# Minibinder substitutions against a Celeribacter Hpt domain

A methionine sits on a helical face of the Hpt domain-containing protein from Celeribacter, offering a greasy foothold in a site rich in arginines. Here we compare variants of a 93-residue minibinder against that site. All structures and effects on binding are computed predictions, reasonable guesses that have not been measured.

Target sequence: MSDPMEDLPYEDRIAHIRLRFVDSLAERFEEIRTALKSAPEEGTRDSHVRTIHRLFHDMAGSAAMLEIEVLESAVRPAVHIAERVDAAQSELTDVEKHELDAIIEQAQAVAVQLKEQFRPT

Starting binder: NLKEEVDKEAKKVFKEMEEEHEKIVKELKKEHPDQNVEEILFDDMKGFLDDLAESIDELKEIAKEGELSIKEFVKMLRKGAKMFIEGQKSAFN

The predicted pose of the binder on its target:
């Protein structure tokens, strides 16, 4: 005798938690992109690199907590780039900016797929 | 019981995170006495916690119902806390 397979309300609740996080990503990516376009010529401390580093770090930490492995993996390379430049107290090069922008586009595509995956039926 | 243990473990993780935050604030205030380190790092921590508060509360309830083991729940919370604390450590470097 076997129990029938049921839709578990807890799996739906986990999906809703993940969906709400994923839905918030568009604003976070736009904030990062705005920082990437801002000139670092203000001269004293490059607060844009720090902002980009923290936004990617928070995003990766949230994805890690919610066990959204594909999103964490997509964002983690950007965390490493921003952390290295931030730690060196330097500016992002044009190559690094292009790398971060490409990572954002990939992460946005992942976010679109995740929204469909986490959508309640 | 399970519900009490889930609450206890969650409180333990957040207390540890707050202690690490306080240590970081102390160290950075020494290194950057001209900056408002405490306000900046507190605003960052509040923003992170506010962004995830509803998700954390829901995960806690799932754990209290037994669908998510305490071990996995604590692991999830520690992953988030670890990433956040590491970001605070490098905030002014």

In the starting model, binder L52 and I56 rest against that methionine, target M65. They belong to helix 2, whose acidic side chains pair with target R13, R20 and R28, while helix 3 lies over target A60, G61 and A64. Each trial makes a substitution in the best design so far, and residues are the binder's unless marked as the target's.

1. Is L59E predicted to be a gain-of-affinity substitution? No, predicted affinity falls sharply. L59, in helix 2, lies against target I17, and with glutamate there the binder has no reliably modelled placement. Putting a charge into a hydrophobic contact is the likely cost, and leucine stays.

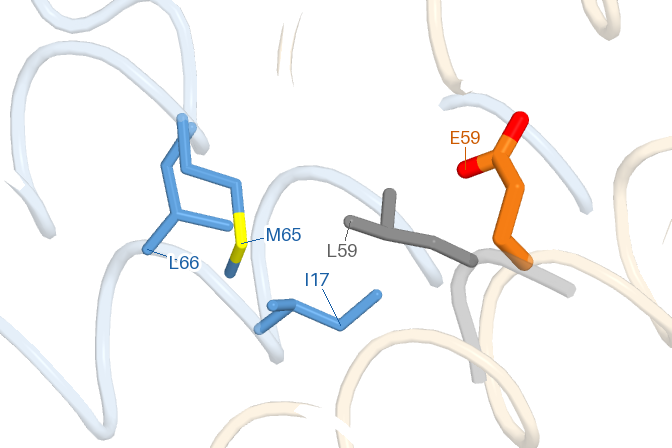
L59E near target I17, M65 and L66, with the variant laid onto the earlier pose, the old side chain gray, the new one orange and target residues blue. Only one of the repeated predictions is pictured each time, with dashes for its possible hydrogen bonds; the description keeps to bonds found in a majority of the models.

2. How should G47S rank against the best design so far? Above it in predicted binding. The helix 2 glycine has no consistent partner, whereas serine brushes target R54 and D58. A small hydroxyl plausibly suits these charged neighbors, and replacing glycine may also steady the helix. G47S is carried forward.

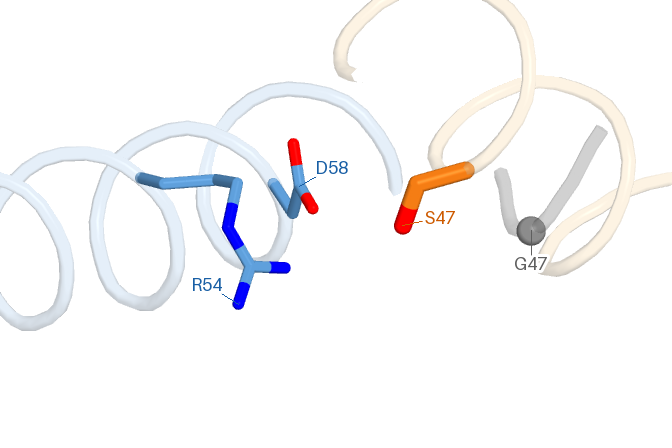
G47S beside target R54 and D58.

3. How does E67V fare against the target? About equally, by prediction. In the loop between helices 2 and 3, E67 only grazes target Y10, while valine settles against it. The closer nonpolar contact brings no evident benefit, so glutamate stays.

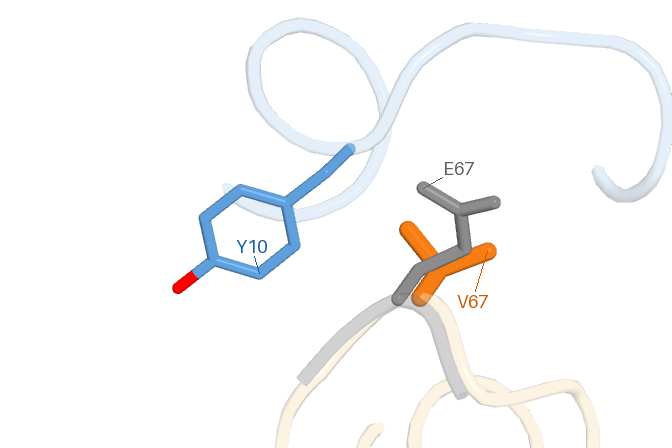
E67V beside target Y10.

4. Would D43E be expected to raise or lower binding? Raise it, most likely, and by a lot. D43 in helix 2 makes no lasting contact, but glutamate, one carbon longer, just reaches target R50. Elsewhere, D44 gains contact with target R54, F48 replaces F84 against target H57, and E86 forms a salt bridge with target R76. The extra reach may help seat the whole binder differently. D43E joins G47S.

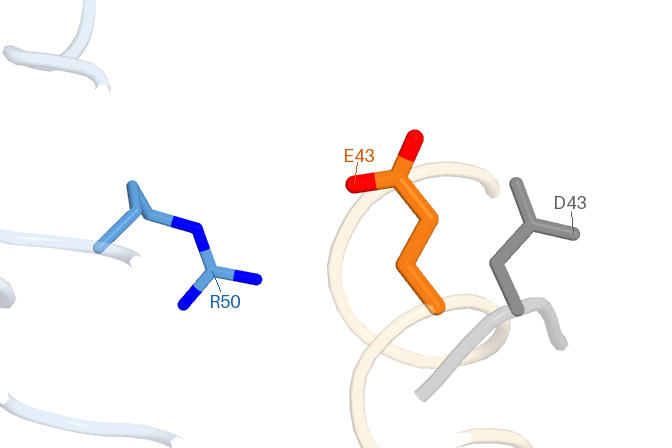
D43E beside target R50.

5. Does S55K improve predicted affinity? No, it greatly reduces it. S55 in helix 2 hydrogen-bonds to target R20, and the lysine variant finds no dependable binding arrangement. A long, positive side chain probably crowds this spot and repels the arginine. Serine is retained.

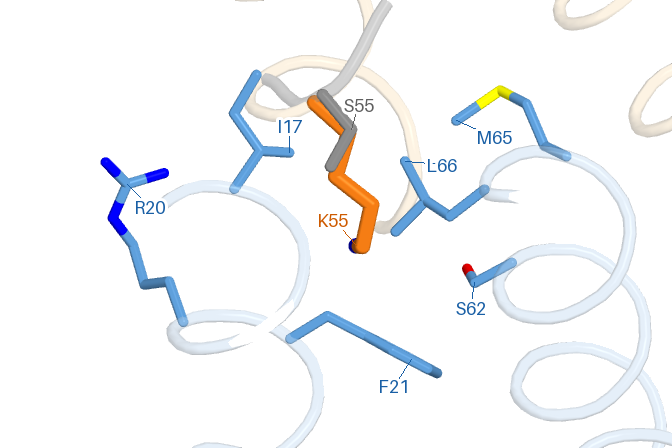
S55K among target I17, R20, F21, S62, M65 and L66.

6. Where should A91M rank against the best design so far? Below it in modelled binding. A91, at the end of helix 3, makes a backbone hydrogen bond to target R45, whereas methionine leans on target R50 and H53. Other contacts shift, and D44 gains a hydrogen bond to target H57 but loses its salt bridge to target R50. The added bulk seems to disturb more than it contributes, so alanine stays.

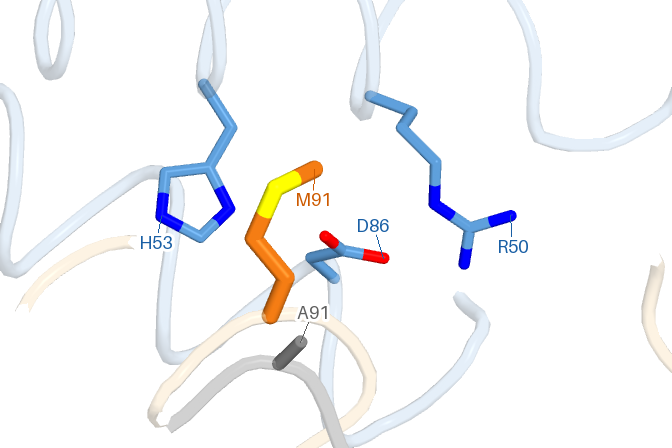
A91M near target R50, H53 and D86.

7. How does G80A fare in comparison? It is predicted to fare better. G80 in helix 3 only skims target G61 and M65, while alanine rests against that methionine. E43 gains a salt bridge to target R54, I40 a backbone hydrogen bond to target R50, and S90 a contact with target E83, although M76 leaves target L66 and E67 and the E86 bridge goes. The methyl group probably fills a small gap and favors the helix. G80A is carried forward with D43E/G47S.

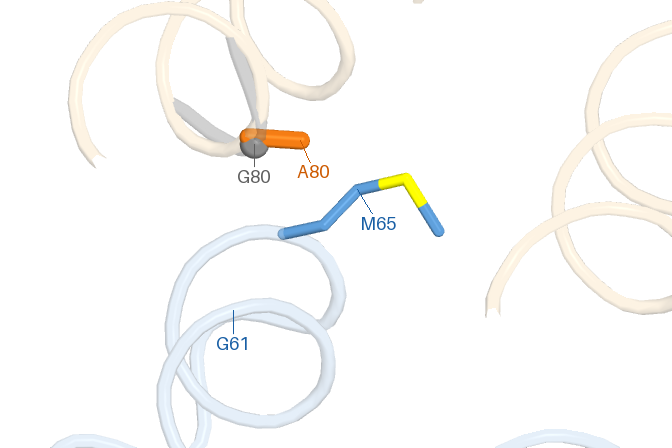
G80A beside target G61 and M65.

8. Should we expect L68K to raise or lower binding? Lower it, most likely by a wide margin. The loop residue L68 sits against target Y10, and lysine holds no stable contact. Farther away, I40 loses contacts with target R45 and R50, and E43 its bridge to target R50. The aromatic ring appears to need a hydrophobic partner here, so leucine remains.

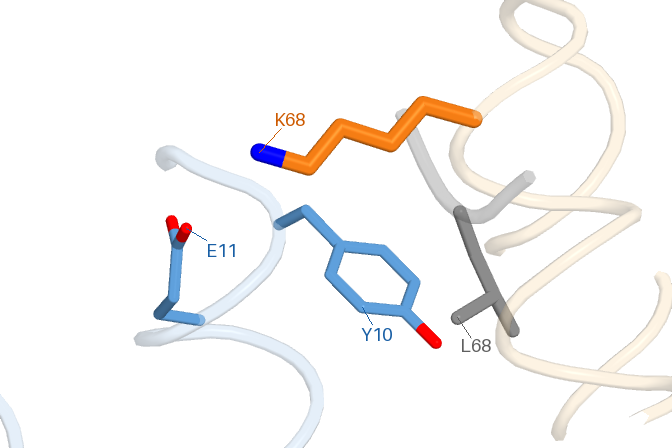
L68K near target Y10 and E11.

9. Is M76I a gain-of-affinity substitution? No, computed affinity drops steeply. Both side chains reach target M65 from helix 3, so that contact does not explain the result. However, L59 loses target M65, Q35 its hydrogen bond to target Q89, and E43 its bridge to target R54. Perhaps the stiffer, branched isoleucine nudges the binder out of position. Methionine is kept.

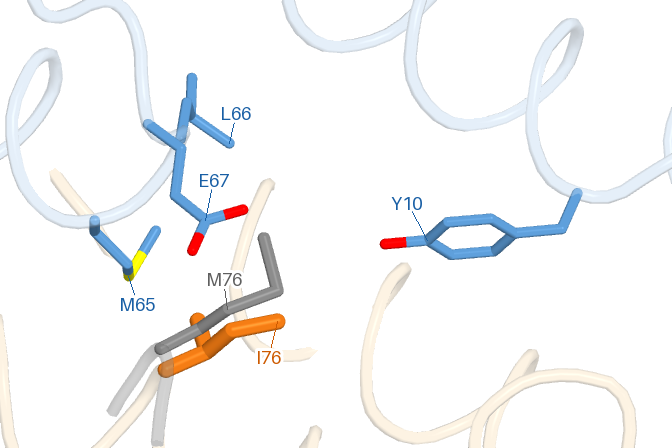
M76I among target Y10, M65, L66 and E67.

10. How should L77P rank against the best design so far? Far below it in predicted binding. L77 lightly touches target M65, and proline makes fuller contact, but with the binder in a different pose. Proline lacks the backbone hydrogen that helical bonding needs and probably distorts helix 3. The substitution is dropped.

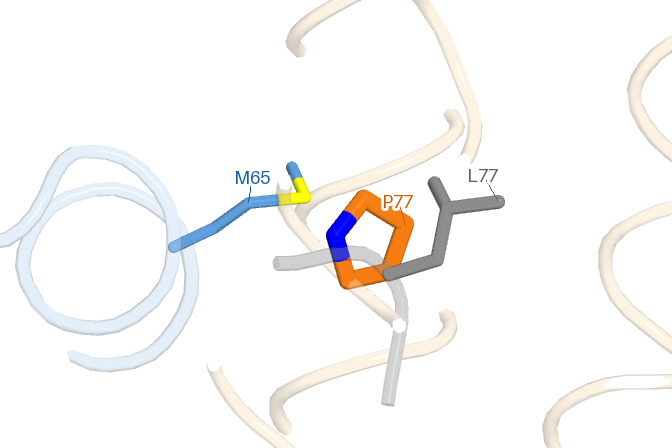
L77P beside target M65.

11. How does E54D fare against the target? About the same, according to the prediction. E54 in helix 2 lies along target R20 and forms a salt bridge with it, while the shorter aspartate scarcely reaches. E58 also pairs with that arginine, which may cushion the loss. E54 stays.

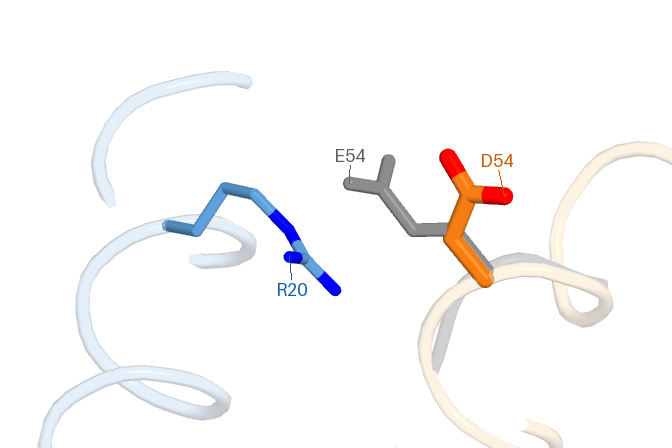
E54D beside target R20.

12. Would M83V be expected to raise or lower binding? Neither, as it would likely leave binding about unchanged. In helix 3, valine keeps methionine's contacts with target H57, A60 and G61, including the backbone hydrogen bond to the histidine. A smaller hydrophobic side chain seems sufficient, but it is not adopted.

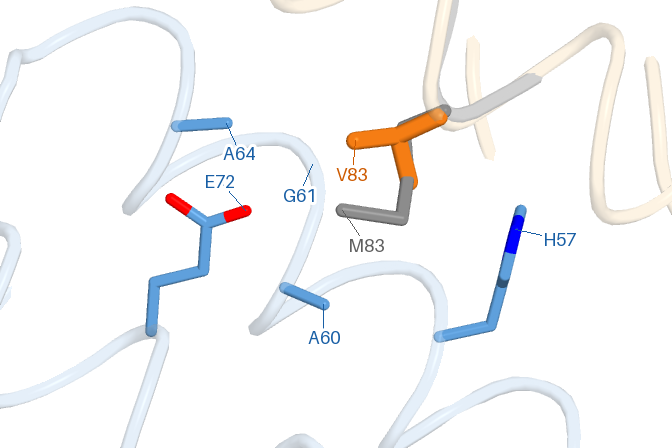
M83V near target H57, A60, G61, A64 and E72.

13. Does E43I bring a gain in predicted affinity? No, it brings a large loss. E43 in helix 2 now bridges to target R50 and R54, whereas isoleucine meets target H57. F42 moves against target R50 and H53, and D44 loses its salt bridge to target R50. Together with D43E, this suggests that the position needs both negative charge and reach. Glutamate remains.

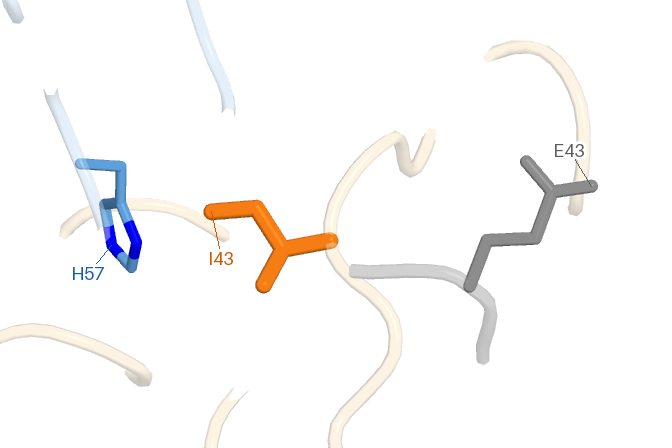
E43I beside target H57, with the old binder laid onto the new pose.

14. Where does Q35P rank against the best design so far? Far below it in computed binding. Q35, in the loop before helix 2, hydrogen-bonds to target Q89, and proline has no regular partner. E43 also loses its bridges to target R50 and R54, though D44 gains one to the latter. Beyond removing a hydrogen bond, proline may reshape the approach to the helix. Glutamine is kept.

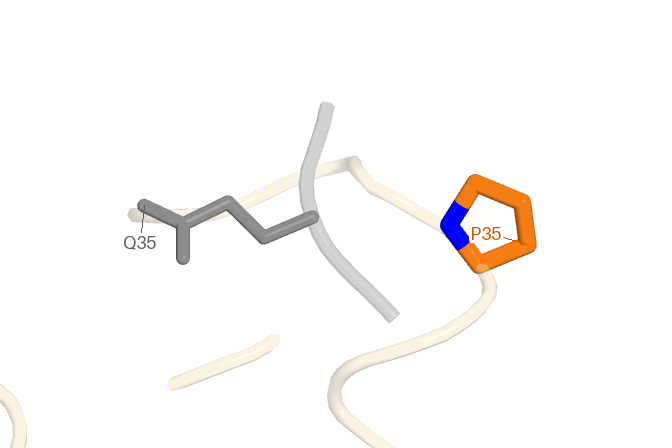
Q35P with the old binder laid onto the new pose and no target residue close enough to draw.

15. How does D44S fare in comparison? It is predicted to fare much worse. D44 in helix 2 forms a salt bridge with target R50 and lies against target R54. The short, neutral serine holds neither, and contacts made by Q35 and I40 disappear too. The charge probably helps anchor this end of the interface, so aspartate stays.

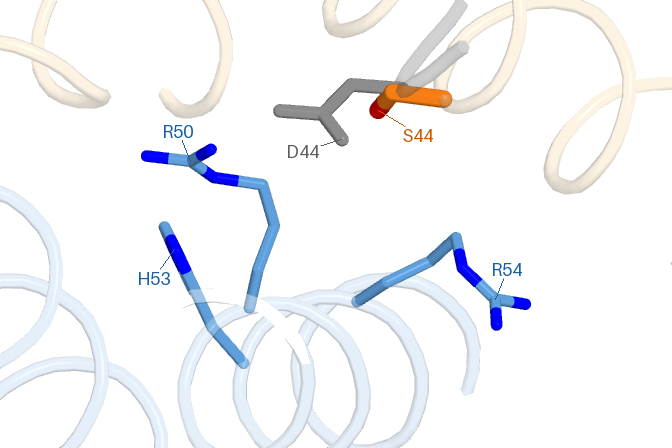
D44S near target R50, H53 and R54.

16. Is S90G expected to raise or lower binding? Most likely neither. S90, late in helix 3, rests on target E83, while glycine makes only glancing contact with target E83 and A87. The hydrogen bond from Q35 to target Q89 also goes, suggesting that neither interaction is essential by itself. Serine is retained.

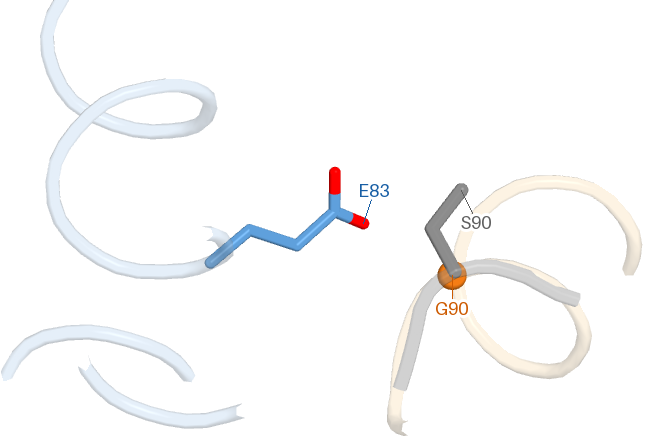
S90G beside target E83.

The best design overall is D43E/G47S/G80A. Its predicted binding is far better than that of the start, and its interface is modelled with confidence.

Final sequence: NLKEEVDKEAKKVFKEMEEEHEKIVKELKKEHPDQNVEEILFEDMKSFLDDLAESIDELKEIAKEGELSIKEFVKMLRKAAKMFIEGQKSAFN

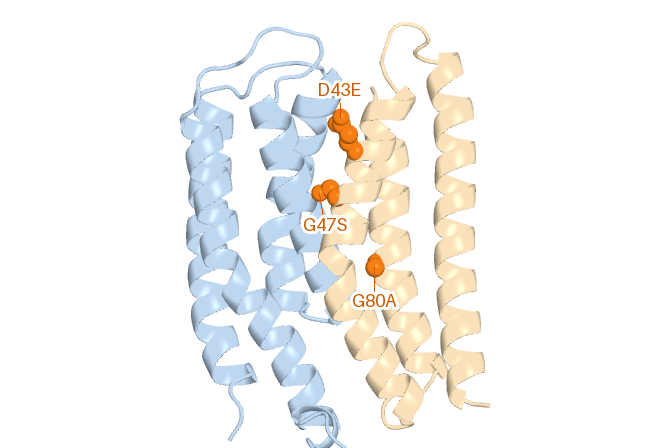
The whole final complex, with the target pale blue, the binder pale orange and the side chains that differ from the start as orange spheres.

What does this target want from a binder? The predictions favor hydrophobic cover for target M65, I17 and Y10. Binder L52, I56, L59, M76 and A80 gather around the methionine, with L59 also meeting the isoleucine and L68 the tyrosine. Shape appears to matter too, since alanine outranks glycine at 80 and methionine outranks isoleucine at 76.

Around that patch, they favor acidic side chains that reach the target's arginines, especially E43 and D44 at target R50 and R54. Small polar residues suit positions 47 and 55, and in the final model S47 hydrogen-bonds to target D58. Positions 54, 67, 83 and 90 tolerate the substitutions tried.

The predictions argue against glutamate at 59, lysine at 55 or 68, loss of charge at 43 or 44, methionine's bulk at 91, and proline at 35 or 77.